User: How can a small helical protein hold on to a surface where greasy side chains sit among charged groups and exposed backbone? The target is an ester cyclase from the Terrabacteria group, possibly a single domain of it, and the binder is a 64-residue minibinder.

Target: MSTERTRETMEAYLDALMKRGAYGQYFTDAVTFTLMGSGQAVQGQPAVEGFIRFLHEQAFDAQPRVRTVISGDGQAALEADFIGTHAGEFLGVPATGRSVHVPYSVTYDLAGDKITALRVYMPMDVLMQQLSASAPAPAGA

Starting binder: SDEELIEQMKSIIEQMKRVKGNKGMKPEEKEGYMAFKKSQFDVTEEQVSEDVSDLKEEMEKLLQ

Here is the predicted structure of the unmutated complex.
Amino acid sequence: MSTERTRETMEAYLDALMKRGAYGQYFTDAVTFTLMGSGQAVQGQPAVEGFIRFLHEQAFDAQPRVRTVISGDGQAALEADFIGTHAGEFLGVPATGRSVHVPYSVTYDLAGDKITALRVYMPMDVLMQQLSASAPAPAGA
Amino acid sequence: SDEELIEQMKSIIEQMKRVKGNKGMKPEEKEGYMAFKKSQFDVTEEQVSEDVSDLKEEMEKLLQ
Repeated sequence: MSTERTRETMEAYLDALMKRGAYGQYFTDAVTFTLMGSGQAVQGQPAVEGFIRFLHEQAFDAQPRVRTVISGDGQAALEADFIGTHAGEFLGVPATGRSVHVPYSVTYDLAGDKITALRVYMPMDVLMQQLSASAPAPAGA
Repeated sequence: SDEELIEQMKSIIEQMKRVKGNKGMKPEEKEGYMAFKKSQFDVTEEQVSEDVSDLKEEMEKLLQ
């Protein structure tokens, strides 16, 4: 594995992700997706791809907007915005039609031309507040 | 407490049943979302009661 090889894989993966294409081809069979705040995880290519599609195409009608991609040898990092509309049930909240815009990051492990792990750092409190819009400011000021 | 955990698990089981029955979702989307919901209990290391073990088994059956 090389830095150039990792960069090429990440570019192809992100292009397919943004186009809602066949991005599951870039996952190993045993890939994991972990939401790092809660530790919740999904394992296996069909389930991980399915959860990512659920997020972008079912729970939300959403796209990532890439800010930065950093690639190393067998590792990568993404800084992006999750931008879209709350279009379906998500974590017990029925569709609201509200806009969401949440900055997040992901770190990746790769082996060969495939992603073996996605570690997702999403500020879920910000996302859930955008769905409800009623919570007072935390500072109490 | 065990009582709060049991109630949370039962709530998640009901949510997983609704996802499994959602004909508007593709099978892999259902699998991914149900697995995500179940995984919140995978980080719990205080699972010693038979009731909690039974509820985890029920979640696994839904994923089949």

Reply: It has to cover the nonpolar parts while leaving polar groups with partners or water. In the starting model, the binder's second helix and the preceding loop lie across a target helix bearing Phe51, Phe54 and Gln58, a strand running through Gln40, Ala41 and Val42, and a loop containing Glu89, Phe90 and Leu91. All structures and binding effects here are computed predictions, not laboratory measurements.

User: Binder Ser39, in the second helix, touches target Gln40 and Ala41 and hydrogen bonds to the Ala41 backbone. What does S39I do?

Reply: It scores far below the starting design, and no reliable bound pose emerges. Isoleucine has no hydroxyl to offer the strand, and its branched bulk probably fits poorly where serine approaches the backbone.

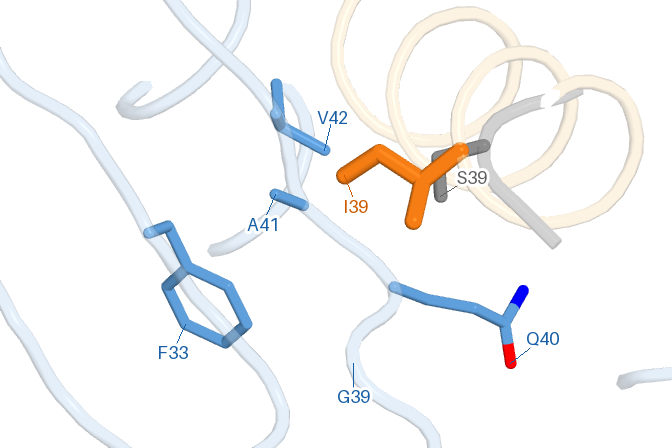
S39I overlaid on the earlier pose near target Gln40, Ala41 and Val42, with the old side chain gray, the new one orange and target residues blue. Dashes in these pictures mark polar contacts in a single prediction; the text follows the consensus of the predictions, so the two can differ.

User: Further along that helix, Thr44 has no lasting contact with the target. How does T44I fare?

Reply: It ranks lower than the start. Ile44 makes no lasting contact either. Binder Arg18 gains a salt bridge to target Glu89, while binder Tyr33 loses Glu89 and binder Glu28 loses target Gly50. Any effect seems indirect.

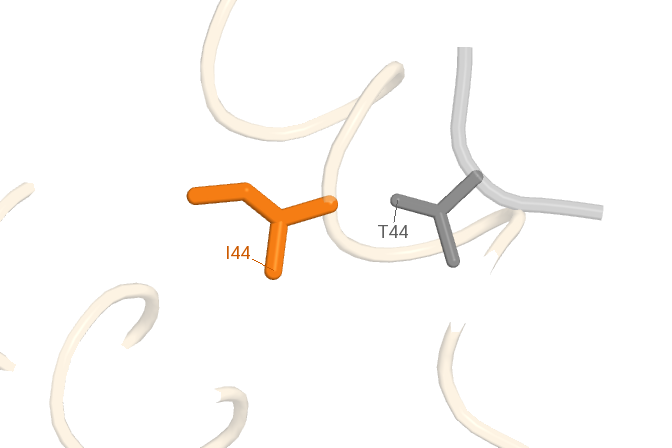
T44I, with the old binder overlaid on the new pose and no target residue close enough to draw.

User: Binder Asp42 also stays clear of the target. What about D42N?

Reply: This replacement is expected to reduce affinity. Asn42 remains out of contact, and the Arg18 salt bridge appears again as binder Tyr33 loses its hydrogen bond to target Glu89. Removing a charge might disturb the helix, but the contacts give no clear cause.

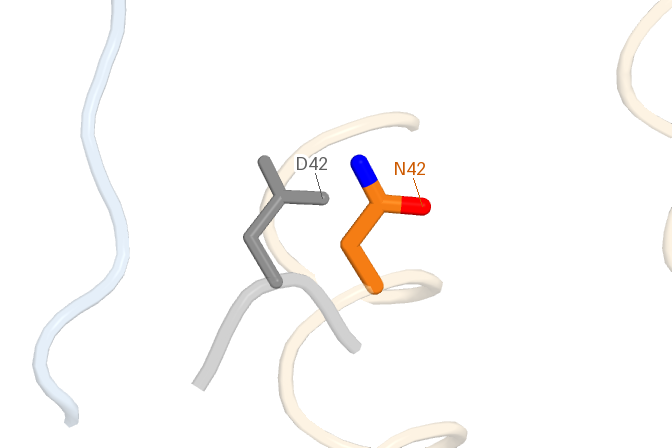
D42N, with no target residue close enough to draw.

User: Gly24, in the binder's loop, just grazes target Gln58. What happens with G24L?

Reply: The design scores below the start. Leu24 finds no stable contact, and binder Tyr33 again parts from target Glu89. Glycine permits backbone angles that leucine disfavors, so the loop may need that freedom.

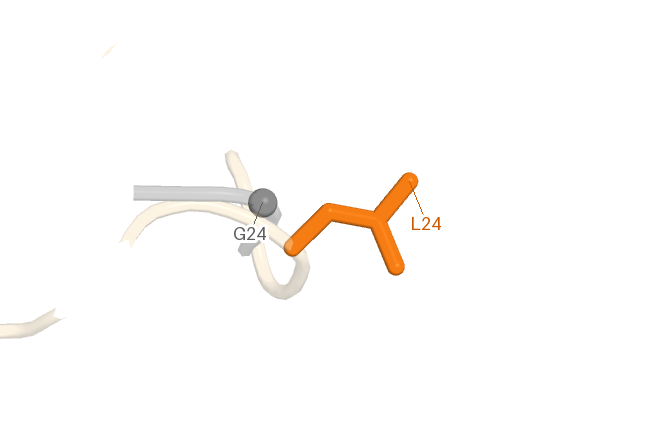
G24L, with no target residue near enough to show.

User: Binder Val43, in the second helix, has no consistent target contact. And V43I?

Reply: V43I is expected to enhance affinity, and this design becomes the current lead. Ile43 rests against target Gly39 and Gln40, so one extra carbon apparently lets it reach the strand. Binder Gln15 also engages target Leu91 and Gly92, although binder Tyr33 gives up its hydrogen bonds to Glu89 and the Leu91 backbone.

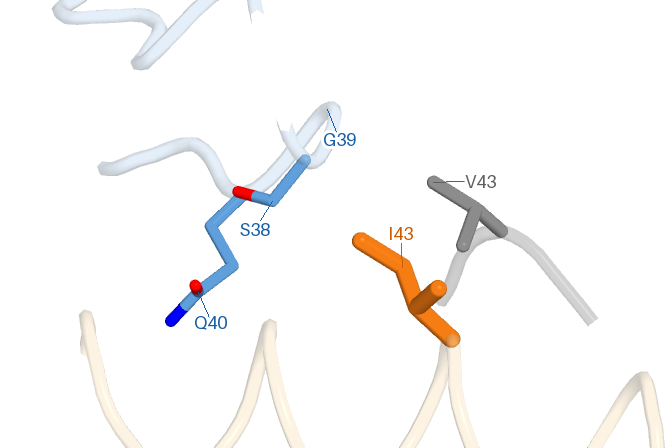
V43I beside target Ser38, Gly39 and Gln40.

User: The binder's own Gln40 lies against the target's Gln40. With Ile43 in place, what does Q40N do?

Reply: It ranks far lower than the current lead, with no dependable pose. Asparagine keeps the amide but is one carbon shorter and less suited to a helix, so lost reach or a weakened helix could be responsible.

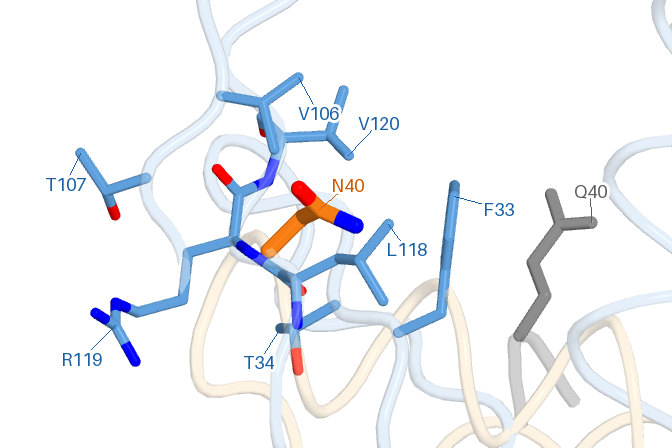
Q40N overlaid on the earlier pose, with target residues including Phe33, Thr34 and Val106.

User: Binder Glu28, early in the second helix, only brushes target Pro46 and Gly50. How does E28D compare?

Reply: It scores below the current lead, even though Asp28 sits against target Gly50. The charge is unchanged, so aspartate's weaker helix preference may outweigh the closer contact.

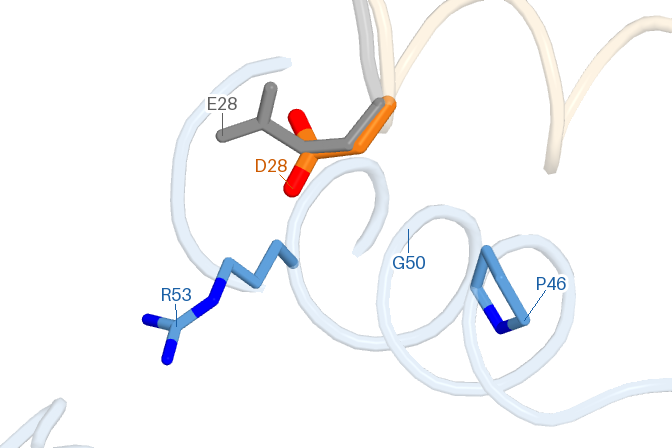
E28D near target Pro46, Gly50 and Arg53.

User: Met25, in the binder's loop, leans on target Phe54 and Gln58. What comes of M25L?

Reply: It ranks higher and takes over as the current lead, carrying Ile43 with it. Leu25 touches the same residues, while binder Tyr33 settles against target Phe51 and Phe90 and recovers its hydrogen bond to the Leu91 backbone. Leucine is similarly hydrophobic but less flexible, which may steady this end of the interface.

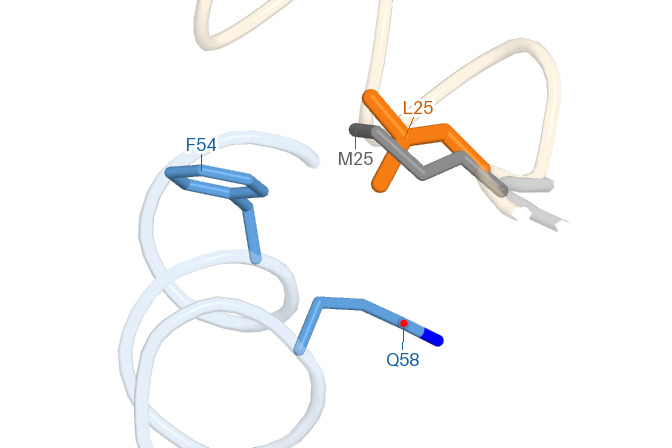
M25L against target Phe54 and Gln58.

User: Binder Glu28 now lightly touches target Pro46, Gly50 and Phe51. What does E28D do in this setting?

Reply: Again it is expected to reduce affinity. Asp28 meets target Pro46 this time, and binder Gln15 loses its hold on target Gly92. The same outcome with different contacts fits a cost to the helix itself, though that remains an inference.

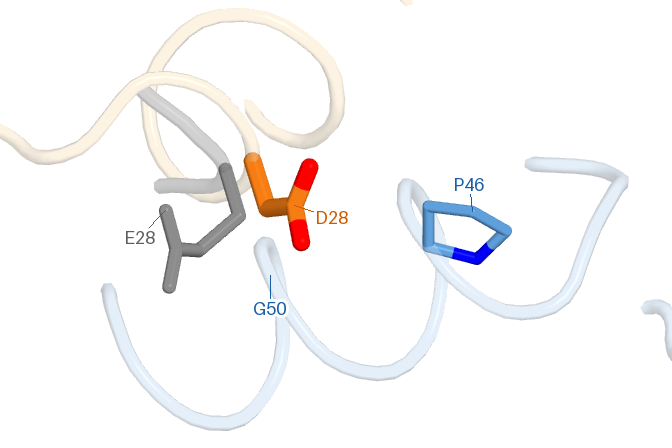
E28D near target Pro46 and Gly50.

User: Lys30, in the binder's second helix, has no regular partner on the target. What about K30R?

Reply: It ranks lower than the current lead. Arg30 finds no partner either, and binder Tyr33 regains target Glu89. These contacts do not explain the decline.

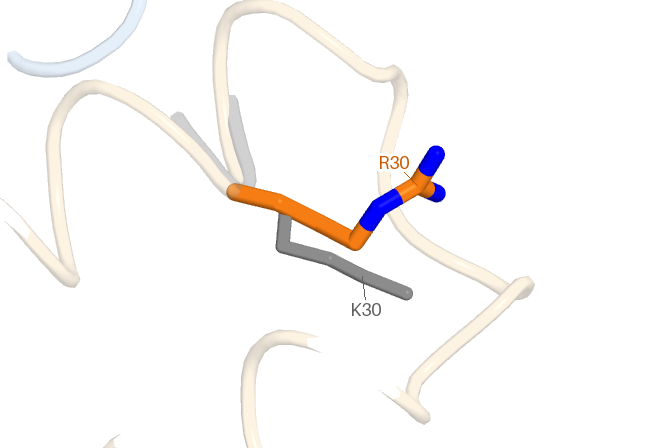
K30R, with no target residue close enough to draw.

User: Binder Gln40 still meets target Gln40. How does Q40N fare with Leu25 present?

Reply: Once more the design scores far below the current lead and lacks a credible pose. The repeat suggests that an amide alone is insufficient here, and that glutamine's length or helix preference matters.

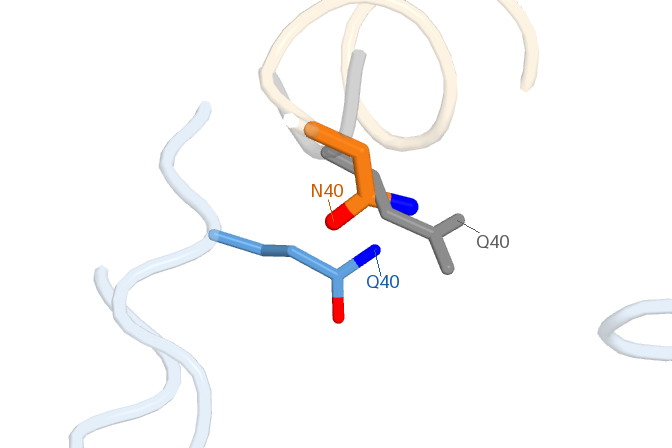
Q40N beside the target's Gln40.

User: Gln15, in the binder's first helix, contacts target Leu91 and Gly92 and hydrogen bonds to the Gly92 backbone. What is the effect of Q15L?

Reply: It is expected to reduce affinity sharply. Leu15 keeps the Leu91 contact but cannot form the hydrogen bond. Elsewhere, binder Glu29 loses its hydrogen bond to target Gln58, and binder Ile43 leaves target Gln40. The amide probably helps position the whole binder.

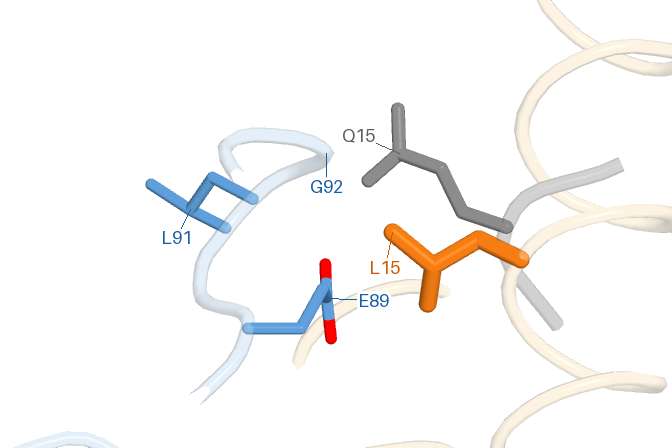
Q15L near target Glu89, Leu91 and Gly92.

User: Binder Phe36, midway along the second helix, nestles among target Leu35, Gln40, Val42 and Phe51, with a backbone hydrogen bond to that Gln40. And F36Y?

Reply: It ranks far lower than the current lead. Tyr36 keeps the backbone bond and most of the packing, but trades target Val42 for Leu91. This largely nonpolar pocket seems to accommodate a hydroxyl poorly, perhaps because burying it costs its hydrogen bonds to water.

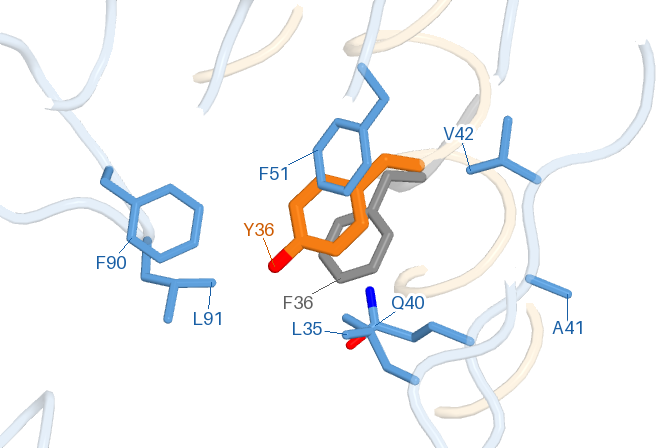
F36Y among target Leu35, Gln40, Val42, Phe51 and Leu91.

User: Back at binder Gln15, which bonds to the target's Gly92 backbone and touches Leu91, what does Q15R do?

Reply: The design scores well below the current lead. Arg15 only skims those residues, and binder Glu29 again loses its hydrogen bond to target Gln58. Arginine can donate hydrogen bonds, yet like leucine it misses this one, which suggests that glutamine's size and geometry suit the loop.

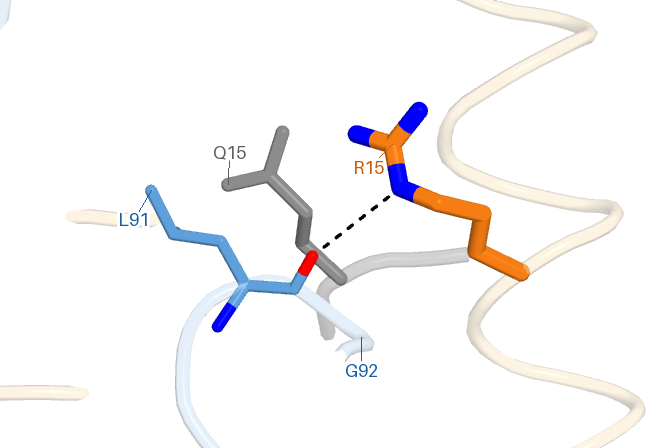
Q15R near target Leu91 and Gly92, with the old binder overlaid on the new pose.

User: Binder Glu29, in the second helix, lies along target Arg53, Phe54 and Gln58. It hydrogen bonds to Gln58 but sits near the like charge of target Glu57. How does E29V turn out?

Reply: A large reduction in affinity is expected. Val29 retains only Phe54, binder Leu25 loses that same ring, and binder Tyr33 loses target Phe51 and Phe90. Any relief from repulsion appears too small to repay the lost reach and hydrogen bond.

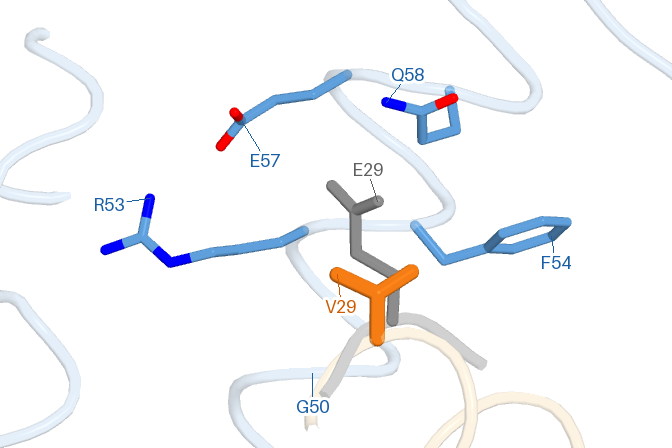
E29V near target Arg53, Phe54, Glu57 and Gln58.

User: What about E29T, at the same glutamate that spans target Arg53, Phe54 and Gln58?

Reply: It ranks far lower too, and no trustworthy pose is found. A hydroxyl does not rescue the position. Threonine and valine are both short and branched next to the backbone, so both probably reach poorly and weaken the helix.

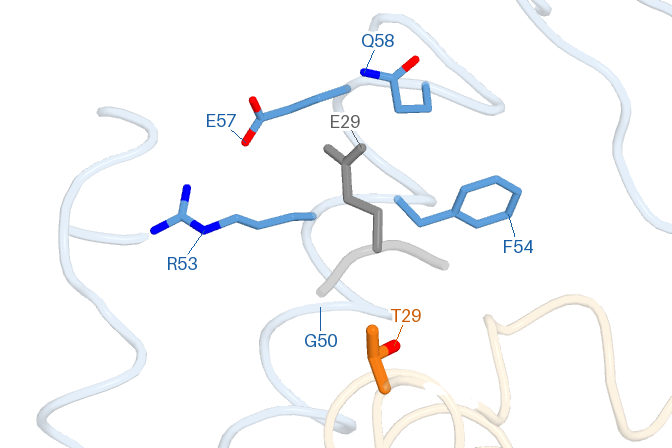
E29T overlaid on the earlier pose near target Arg53, Phe54, Glu57 and Gln58.

User: Binder Phe36 fills the space between target Leu35, Gln40, Val42 and Phe51. What does F36H give?

Reply: It scores far below the current lead, without a well-defined pose. Histidine is smaller and more polar than phenylalanine. Taken with tyrosine, this suggests that the pocket prefers a wholly nonpolar ring.

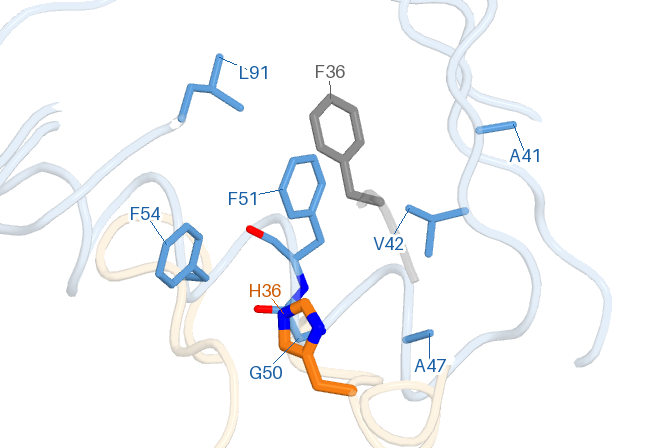
F36H overlaid on the earlier pose near target Val42, Phe51, Phe54 and Leu91.

User: Next door, binder Lys37 makes only glancing contact with target Leu91. How does K37L do?

Reply: It is expected to enhance affinity and joins Ile43 and Leu25 in the current lead. Leu37 also just grazes Leu91, so new contacts do not account for the gain. An uncharged, helix-friendly side chain may simply suit this hydrophobic edge better.

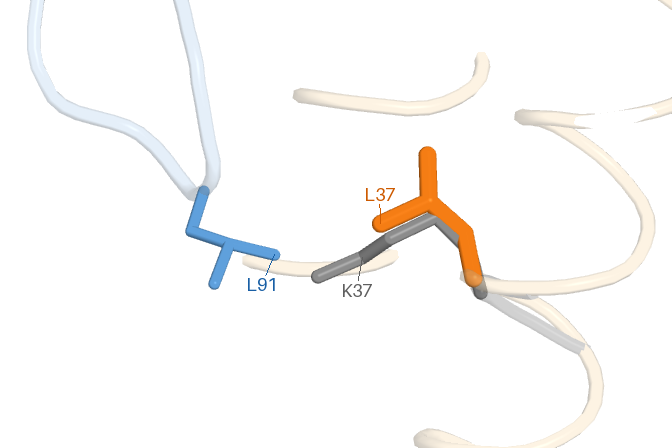
K37L beside target Leu91.

User: Binder Tyr33, in the second helix, sits against target Phe51, Phe54 and Phe90 and hydrogen bonds to the Leu91 backbone. What happens with Y33W?

Reply: It ranks much lower than the current lead and yields no reliable pose. Tryptophan is probably too broad for this aromatic cluster, and its ring nitrogen is unlikely to stand in for the tyrosine hydroxyl.

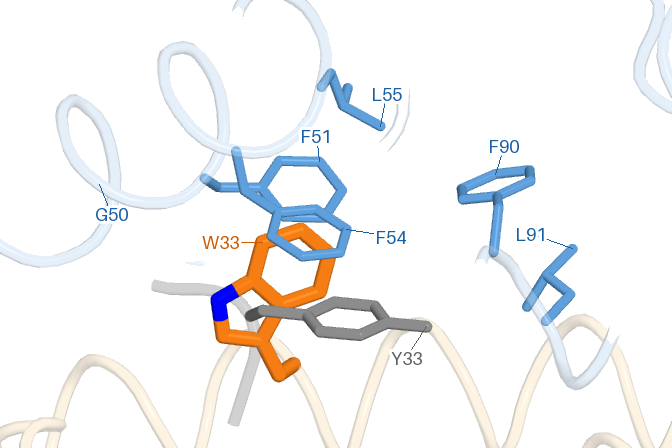
Y33W overlaid on the earlier pose among target Phe51, Phe54, Phe90 and Leu91.

User: Which design comes out best overall?

Reply: M25L/K37L/V43I, which scores far above the start and has a confidently predicted interface.

Final binder: SDEELIEQMKSIIEQMKRVKGNKGLKPEEKEGYMAFLKSQFDITEEQVSEDVSDLKEEMEKLLQ

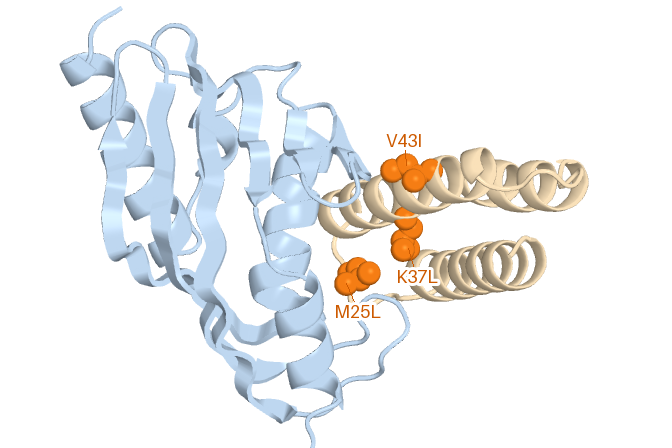
The whole final complex, with the target pale blue, the binder pale orange and the side chains that differ from the start as orange spheres.

User: So what does this target want from a binder?

Reply: The predictions favor a closely fitted aromatic core. Binder Phe36 supplies a nonpolar ring for target Leu35, Val42 and Phe51, while binder Tyr33 meets the target's phenylalanines and bonds to its Leu91 backbone.

Around that core, they favor polar side chains of the right length: binder Gln15 for the target's Gly92 backbone, Ser39 for its Ala41 backbone, Glu29 for its Gln58, and Gln40 against its own Gln40. At the edges, they favor moderate aliphatic side chains, with binder Leu25 on target Phe54, Leu37 near Leu91, and Ile43 against Gly39 and Gln40.

They disfavor a more polar ring at binder position 36, a larger one at 33, shorter side chains at 28, 29 and 40, and hydrophobic replacements for the hydrogen-bonding residues. Binder Gly24, Lys30, Asp42 and Thr44 also fare better than the replacements tried, despite little or no contact. Bonds to target Glu89 are a poor guide, since the final design's Arg18 salt bridge also appears in designs that rank lower.